User: Which surface of the Tat pathway signal sequence domain protein from Paracoccaceae does this minibinder cover?

Target sequence: MISFKPVAAALLCAVFSATTAATEEQFAHISLNSTEPQAEACRLVLTAKAPEDIKSLVVETVLFDRSDRVMLLTLFDFAALPAGKLRVRQFDIPNTRCGDVSRVLFNGIDSCEGPGCDAPLRATSAVADLEVLG

Starting binder: MKKVSVKLGGDRLVLFVNDFDPDDDDVDVFIQLLYKGSNDFDVVRVRMSREDAEKLAELFAKL

Here is the predicted structure of the unmutated complex.
Amino acid sequence: MISFKPVAAALLCAVFSATTAATEEQFAHISLNSTEPQAEACRLVLTAKAPEDIKSLVVETVLFDRSDRVMLLTLFDFAALPAGKLRVRQFDIPNTRCGDVSRVLFNGIDSCEGPGCDAPLRATSAVADLEVLG
Amino acid sequence: MKKVSVKLGGDRLVLFVNDFDPDDDDVDVFIQLLYKGSNDFDVVRVRMSREDAEKLAELFAKL
Repeated sequence: MISFKPVAAALLCAVFSATTAATEEQFAHISLNSTEPQAEACRLVLTAKAPEDIKSLVVETVLFDRSDRVMLLTLFDFAALPAGKLRVRQFDIPNTRCGDVSRVLFNGIDSCEGPGCDAPLRATSAVADLEVLG
Repeated sequence: MKKVSVKLGGDRLVLFVNDFDPDDDDVDVFIQLLYKGSNDFDVVRVRMSREDAEKLAELFAKL
């Protein structure tokens, strides 16, 4: 019996055990829940949740059109996010039809006040054909 | 992308410049008023040459 196979198996088990280190805590999860056409705007309905109190969160946000060209650079103010509570935040994008938006990029943190603000932001979308990246 | 933000009382004037393409002689400038306590905002998109943007910077530098 080759002794290095038992050692290799033990190393594989150790590598398998190290997979738990990949669950780095994210300071907030922002998800696009829906879009709502308005007369002269597209309303983006987002949800936001943080595991710890965030007193203020402002995110540099980029919108792309269906040709993947930048159509808007702005700031989304998520305000306060109480620990563990899901919040709804709405942004009315002026002079925009909802069908014209292909992607939203949370490009960076403009300001953040709270514990964990240096950790990654998680961004997702529940809206088909509108990608959200963070 | 470059940004400057200036407080106007409780509101903010924000300029974003999309300079993604270095071979493009023009840039897009997004001029925005962000109102305190509101996620409704005003924005004007202006496309200008890099040369014209430099003229604006020279004006403000002389204040």

Advisor: The modelled site consists mostly of beta strands. It centres on the target's largely hydrophobic stretch from V70 to F76, and also includes the target's F91, P94 and several acidic residues, among them E60, D77 and D110. The starting binder has no reliable placement on the target. Every structure and outcome here is a computational prediction, with no experiment to confirm it.

User: What does R12A, in the binder's second strand, do?

Advisor: It is predicted to be tolerated, leaving the candidate about level with the start. Alanine removes a long, positively charged side chain, but neither version settles convincingly on the target, so there are no contacts to compare. The starting design stays.

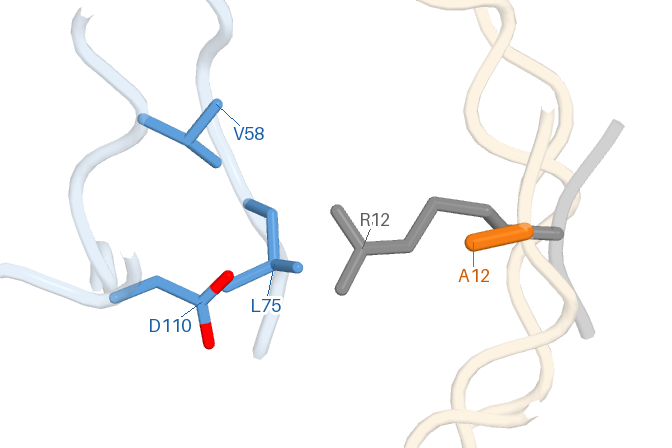
R12A is shown with the old side chain in gray, the new one in orange, and target residues V58, L75 and D110 in blue. Throughout, dashed lines are the polar contacts of just the one model drawn; a bond that most other predictions lack is treated as absent in the text.

User: How about N18E, in a binder loop?

Advisor: This candidate is a poorer predicted binder than the start. A neutral amide becomes a longer, negatively charged side chain, but with the placement uncertain before and after, contacts cannot explain the decline. N18 stays.

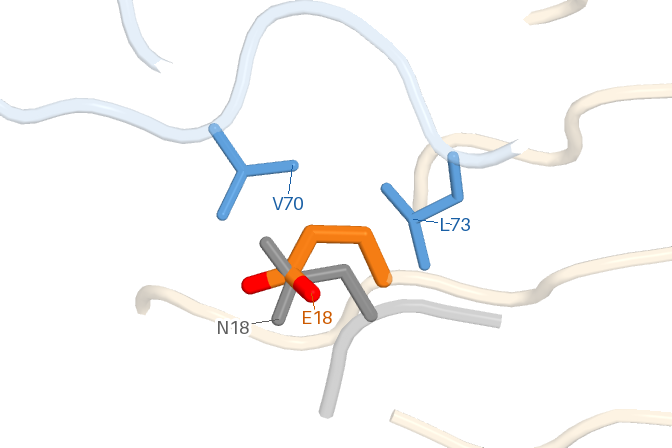
N18E is shown with target residues V70 and L73.

User: What happens with N39G, in another binder loop?

Advisor: The modelled interface improves greatly. The binder now takes a definite position, with its G39 just grazing the target's D77 and F91. Such light contact is unlikely to account for the gain. Glycine has no side chain and allows unusual backbone angles, so it may let the loop turn or approach the target more easily. This candidate becomes the best design so far.

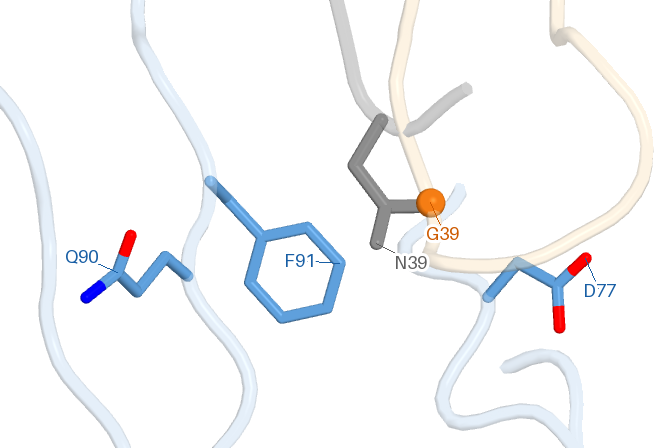
N39G is shown with target residues D77, Q90 and F91.

User: And adding M1F at the binder's N-terminus?

Advisor: That is predicted to be advantageous. Methionine rests against the target's L73, and phenylalanine keeps that contact while also reaching the target's E60. The broad, rigid ring plausibly covers this spot more fully than a flexible chain. M1F is carried forward, so the best design so far is M1F/N39G.

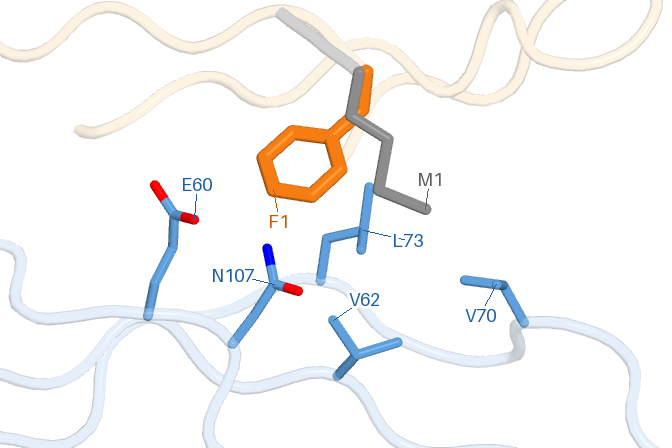
M1F is shown with target residues E60, V62, V70, L73 and N107.

User: What about F16L, in the binder's second strand?

Advisor: The replacement is predicted to be tolerated, with no clear gain or loss. The binder's F16 lies across the target's L73, T74 and L75, whereas leucine reaches only L73 and T74. Meanwhile, the binder's F1 picks up the target's N107. A smaller hydrophobic side chain seems adequate here, but the best design so far keeps F16.

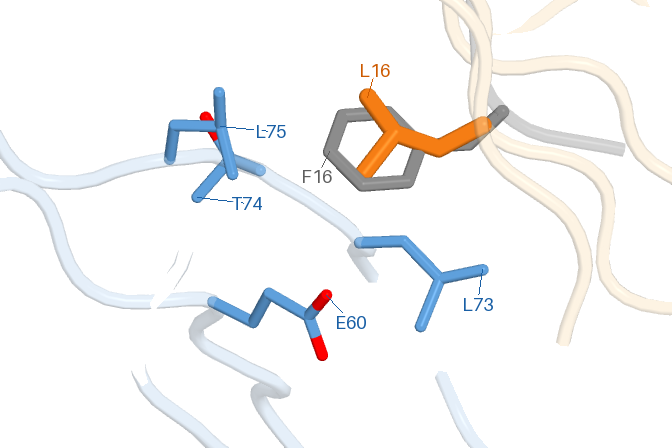
F16L is shown with target residues E60, L73, T74 and L75.

User: How does R12N fare in the binder?

Advisor: It is predicted to impair binding severely. In the best design so far, R12 forms a salt bridge with the target's D110, while the short, neutral asparagine makes no lasting contact. Losing that charge pair probably contributes. The earlier tolerance of alanine comes from a design with no settled interface to lose.

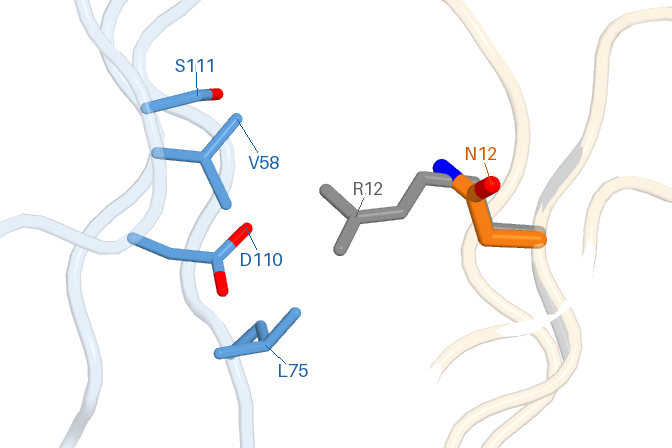
R12N is shown with target residues V58, L75, D110 and S111.

User: What does F30W do in the binder's third strand?

Advisor: The modelled interface deteriorates sharply. Phenylalanine sits against the target's M71, L72 and L73. Tryptophan keeps these contacts, adds the target's V70 and forms a hydrogen bond to the backbone of M71. The binder's G37 also gains a backbone hydrogen bond to the target's D77. These additions do not explain the loss, though the larger ring may be hard to accommodate. F30 stays.

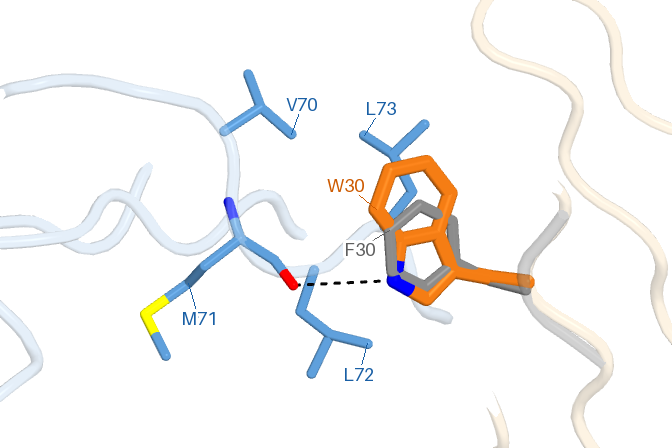
F30W is shown with target residues V70, M71, L72 and L73.

User: And R12E in the binder?

Advisor: It is computed to be unfavorable. The salt bridge to the target's D110 gives way to two neighbouring negative charges, although the binder's G37 gains its backbone hydrogen bond to the target's D77. Both this and R12N suggest that the bridge matters, but charge alone does not explain why glutamate costs less than asparagine. R12 is retained.

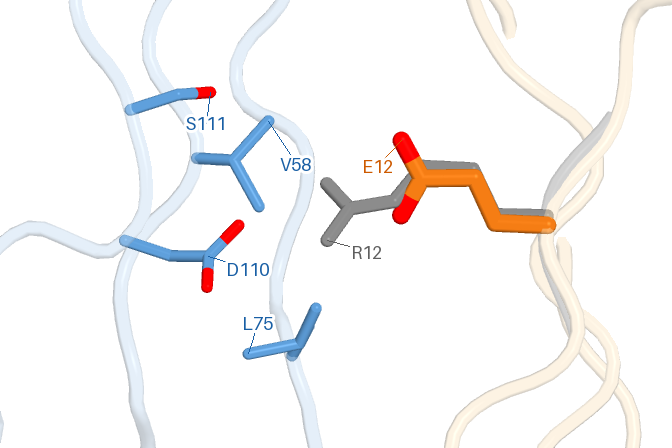
R12E is shown with target residues V58, L75, D110 and S111.

User: What about K3H, in the binder's first strand?

Advisor: This is predicted to be highly damaging. Lysine forms salt bridges with the target's E60 and D110, and with histidine the binder can no longer be placed reliably. Histidine is shorter and mostly uncharged at neutral pH, so it probably cannot hold that acidic pair. K3 stays.

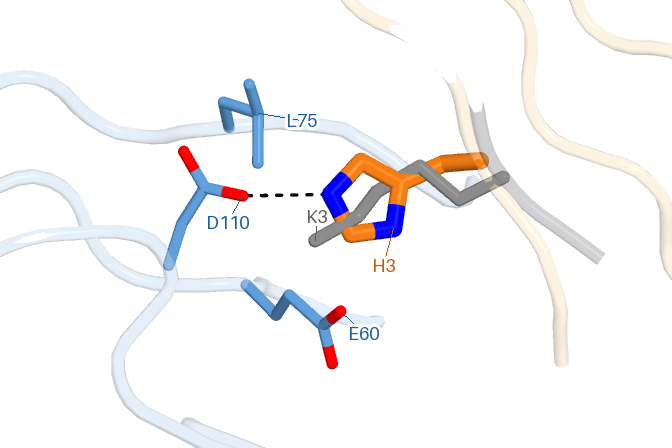
K3H is shown with target residues E60, L75 and D110.

User: How does the binder respond to F16K?

Advisor: It becomes a far poorer predicted binder. The ring that covers the target's L73, T74 and L75 is gone, and no dependable arrangement emerges. Since leucine is tolerated here, the likely problem is burying a charge against a mostly nonpolar surface. F16 is kept.

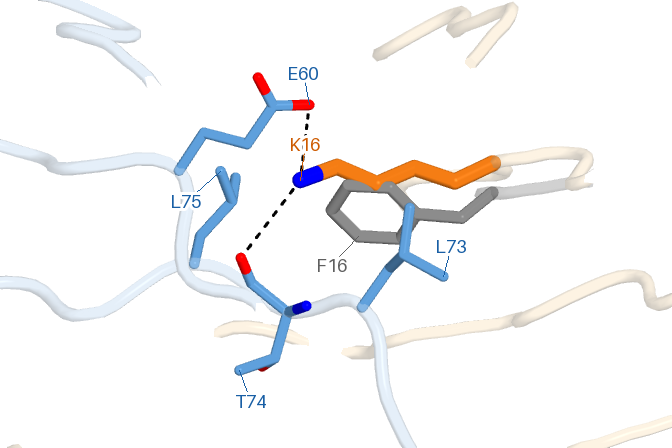
F16K is shown with target residues E60, L73, T74 and L75.

User: What follows from L34V, in the binder's third strand?

Advisor: The replacement is computed to be strongly unfavorable. Leucine leans on the target's L75, whereas the valine candidate has no well-defined position. Valine is also hydrophobic, but it is shorter and branches closer to the backbone, so reach and shape may matter here. L34 stays.

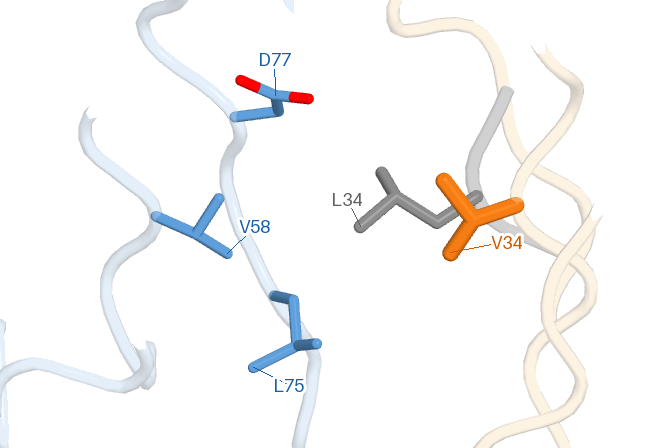
L34V is shown with target residues V58, L75 and D77.

User: And F1R, at the binder's N-terminus?

Advisor: It is predicted to impair binding greatly. Arginine stays against the target's E60 and forms a salt bridge with it, but gives up phenylalanine's contact with the target's L73. An exposed charge pair apparently cannot make up for that hydrophobic contact, and F1 remains.

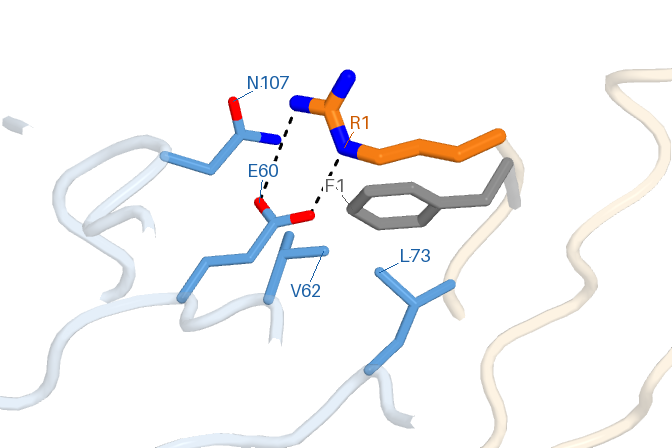
F1R is shown with target residues E60, V62, L73 and N107.

User: What does L34N do to the binder?

Advisor: The modelled interface deteriorates severely. Leucine's contact with the target's L75 gives way to an uncertain placement of the whole binder. Asparagine is roughly similar in shape but polar, which probably makes it a poor partner for that nonpolar side chain. The replacement is dropped.

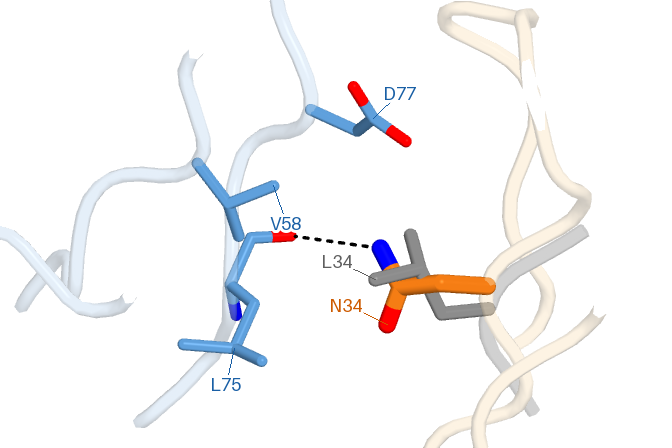
L34N is shown with target residues V58, L75 and D77.

User: How about F1E in the binder?

Advisor: This candidate is a poorer predicted binder than the best design so far. Glutamate preserves the contact with the target's L73 but puts a negative charge beside the target's E60, where the ring otherwise sits. Repulsion may explain the decline, and keeping L73 may be why it is milder than with arginine. F1 stays.

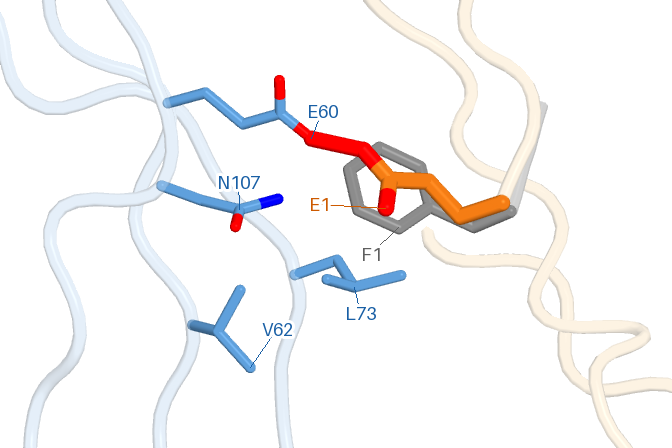
F1E is shown with target residues E60, V62, L73 and N107.

User: What happens with the binder loop replacement N18L?

Advisor: It is predicted to be very damaging. Asparagine only brushes the target's V70 and L73, and leucine holds no persistent contact, yet the whole binder shifts. Its L15 and V17 now meet the target's T74 and L73, respectively, and its Q32 hydrogen bonds to the backbone of L73. In exchange, the binder's R12, V14 and F16 lose their respective contacts with the target's D110, L75 and L73. N18 may therefore help by shaping its loop, which would also fit the N18E result, and it is kept.

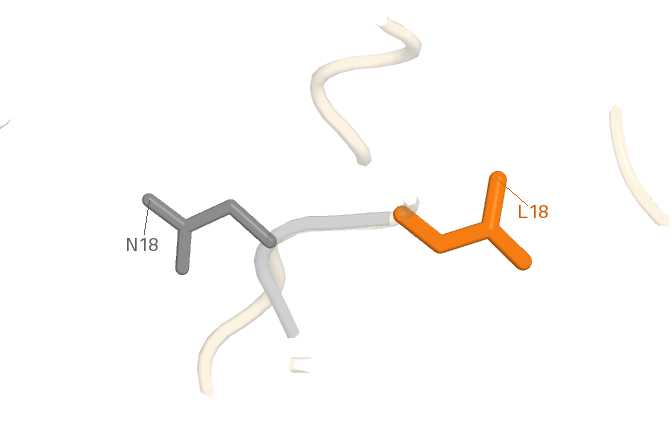
N18L is shown with the old binder laid onto the new pose and no target residue near enough to draw.

User: And L34K in the binder?

Advisor: That is computed to be highly unfavorable. Like leucine, lysine touches the target's L75, and it adds hydrogen bonds to the target's T74 and the L75 backbone. However, the binder's Q32 loses both its packing and its hydrogen bond with L75, bonding to the target's L73 backbone instead. The binder's F41 gains contact with the target's L72, while its D40 comes near the target's similarly charged D92. Lysine seems to make its bonds at its neighbours' expense, and L34 remains.

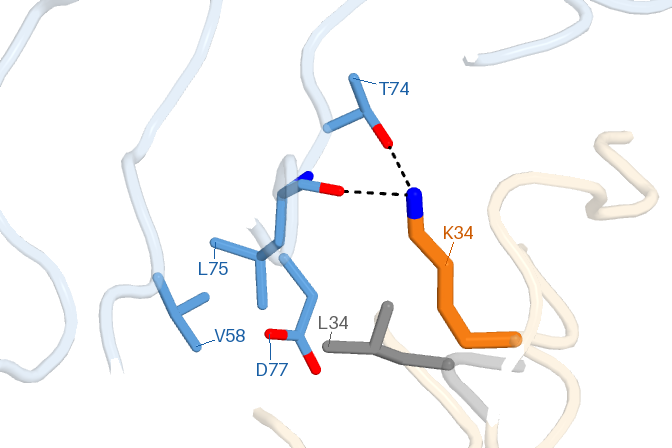
L34K is shown with target residues V58, T74, L75 and D77.

User: What does A57M do, in the binder's helix?

Advisor: It is predicted to improve binding. Neither alanine nor methionine makes sustained contact with the target, but the binder's G37 gains a backbone hydrogen bond to the target's D77. The effect is presumably indirect, perhaps through packing within the binder. The same bond appears in poorer candidates, so it is not a full explanation. The best design so far becomes M1F/N39G/A57M.

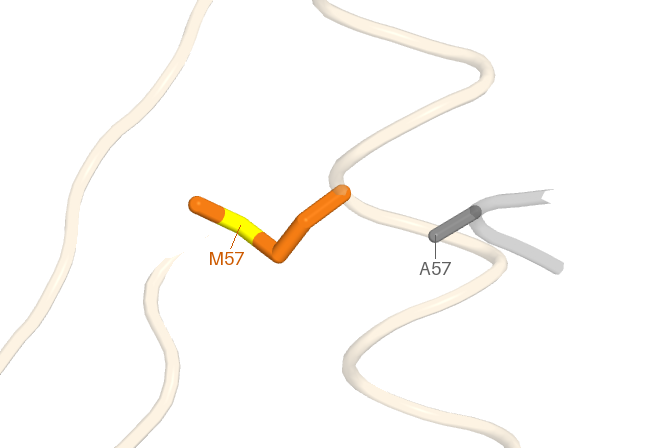
A57M is shown with the old binder superimposed on the new pose and no target residue near enough to draw.

User: How does K3R fare in that binder?

Advisor: The modelled interface deteriorates. Arginine makes the same salt bridges as lysine, with the target's E60 and D110, so the contacts leave the difference unexplained. Its broader charged group may fit the pair less comfortably. K3 is retained.

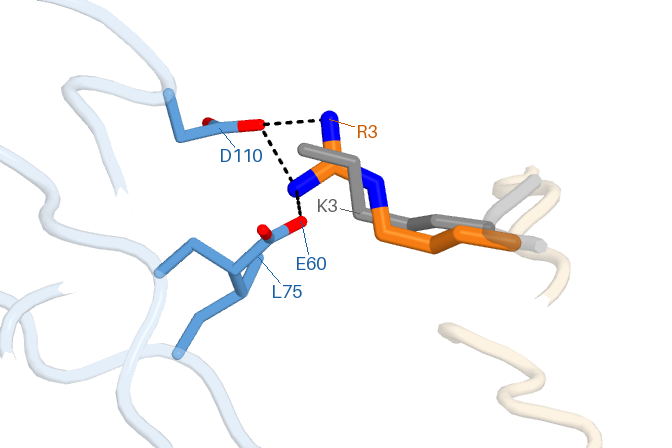
K3R is shown with target residues E60, L75 and D110.

User: What about L34F in the binder?

Advisor: It is predicted to be severely damaging. Phenylalanine keeps leucine's contact with the target's L75 and extends to the target's V58 and D77. The binder's F1 and K3 also gain packing against the target's N107 and E60, respectively. The added contacts do not account for the loss, although the ring may be too bulky for a position that seems to suit leucine's shape. L34 stays.

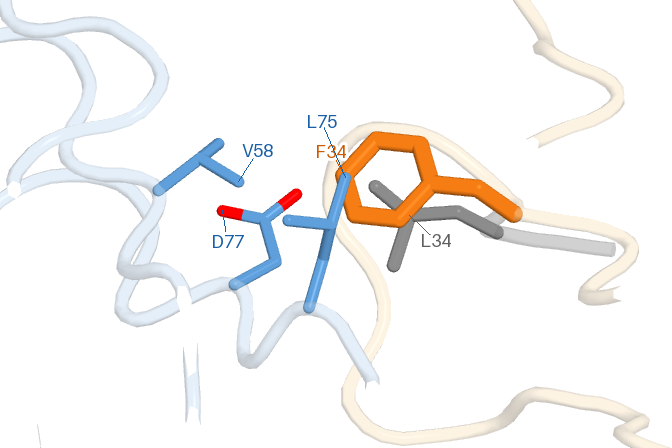
L34F is shown with target residues V58, L75 and D77.

User: Which design is best overall?

Advisor: It is M1F/N39G/A57M, a far better predicted binder than the start, with a confidently modelled interface.

Final binder: FKKVSVKLGGDRLVLFVNDFDPDDDDVDVFIQLLYKGSGDFDVVRVRMSREDAEKLMELFAKL

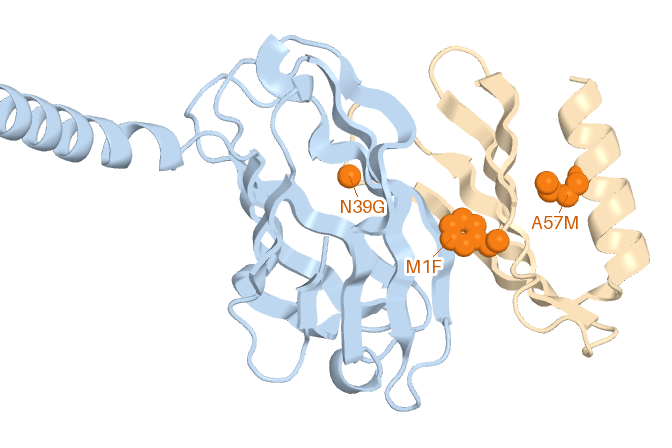
The whole final complex is shown with the target in pale blue, the binder in pale orange, and the side chains changed by M1F/N39G/A57M as orange spheres.

User: What does this target want from a binder?

Advisor: The predictions favor closely fitted hydrophobic cover over the target's M71 to L75, supplied by the binder's F1, V14, F16, F30 and L34. Among the residues tried, phenylalanine does best at binder positions 1 and 30, position 16 accepts phenylalanine or leucine, and position 34 strongly prefers leucine. Beside this patch, the predictions favor positive charge, with the binder's K3 pairing with the target's E60 and D110, and its R12 with D110.

The binder's Q32 and G37 add hydrogen bonds, Q32 to the target's T74 and L75 backbone and G37 to the target's D77. The binder's F41 covers the target's F76 and F91, and its V43 covers the target's L72 and P94, though no candidate tests these positions directly. Binder residues with little or no contact also count: the predictions favor glycine at 39, asparagine at 18 and methionine at 57.

They argue against putting charged or polar side chains at binder positions 1, 16 and 34, removing the positive charges at 3 and 12, or enlarging positions 30 and 34. Even conservative replacements such as K3R and L34V are computed to be unfavorable, and extra contacts alone do not make a better predicted binder.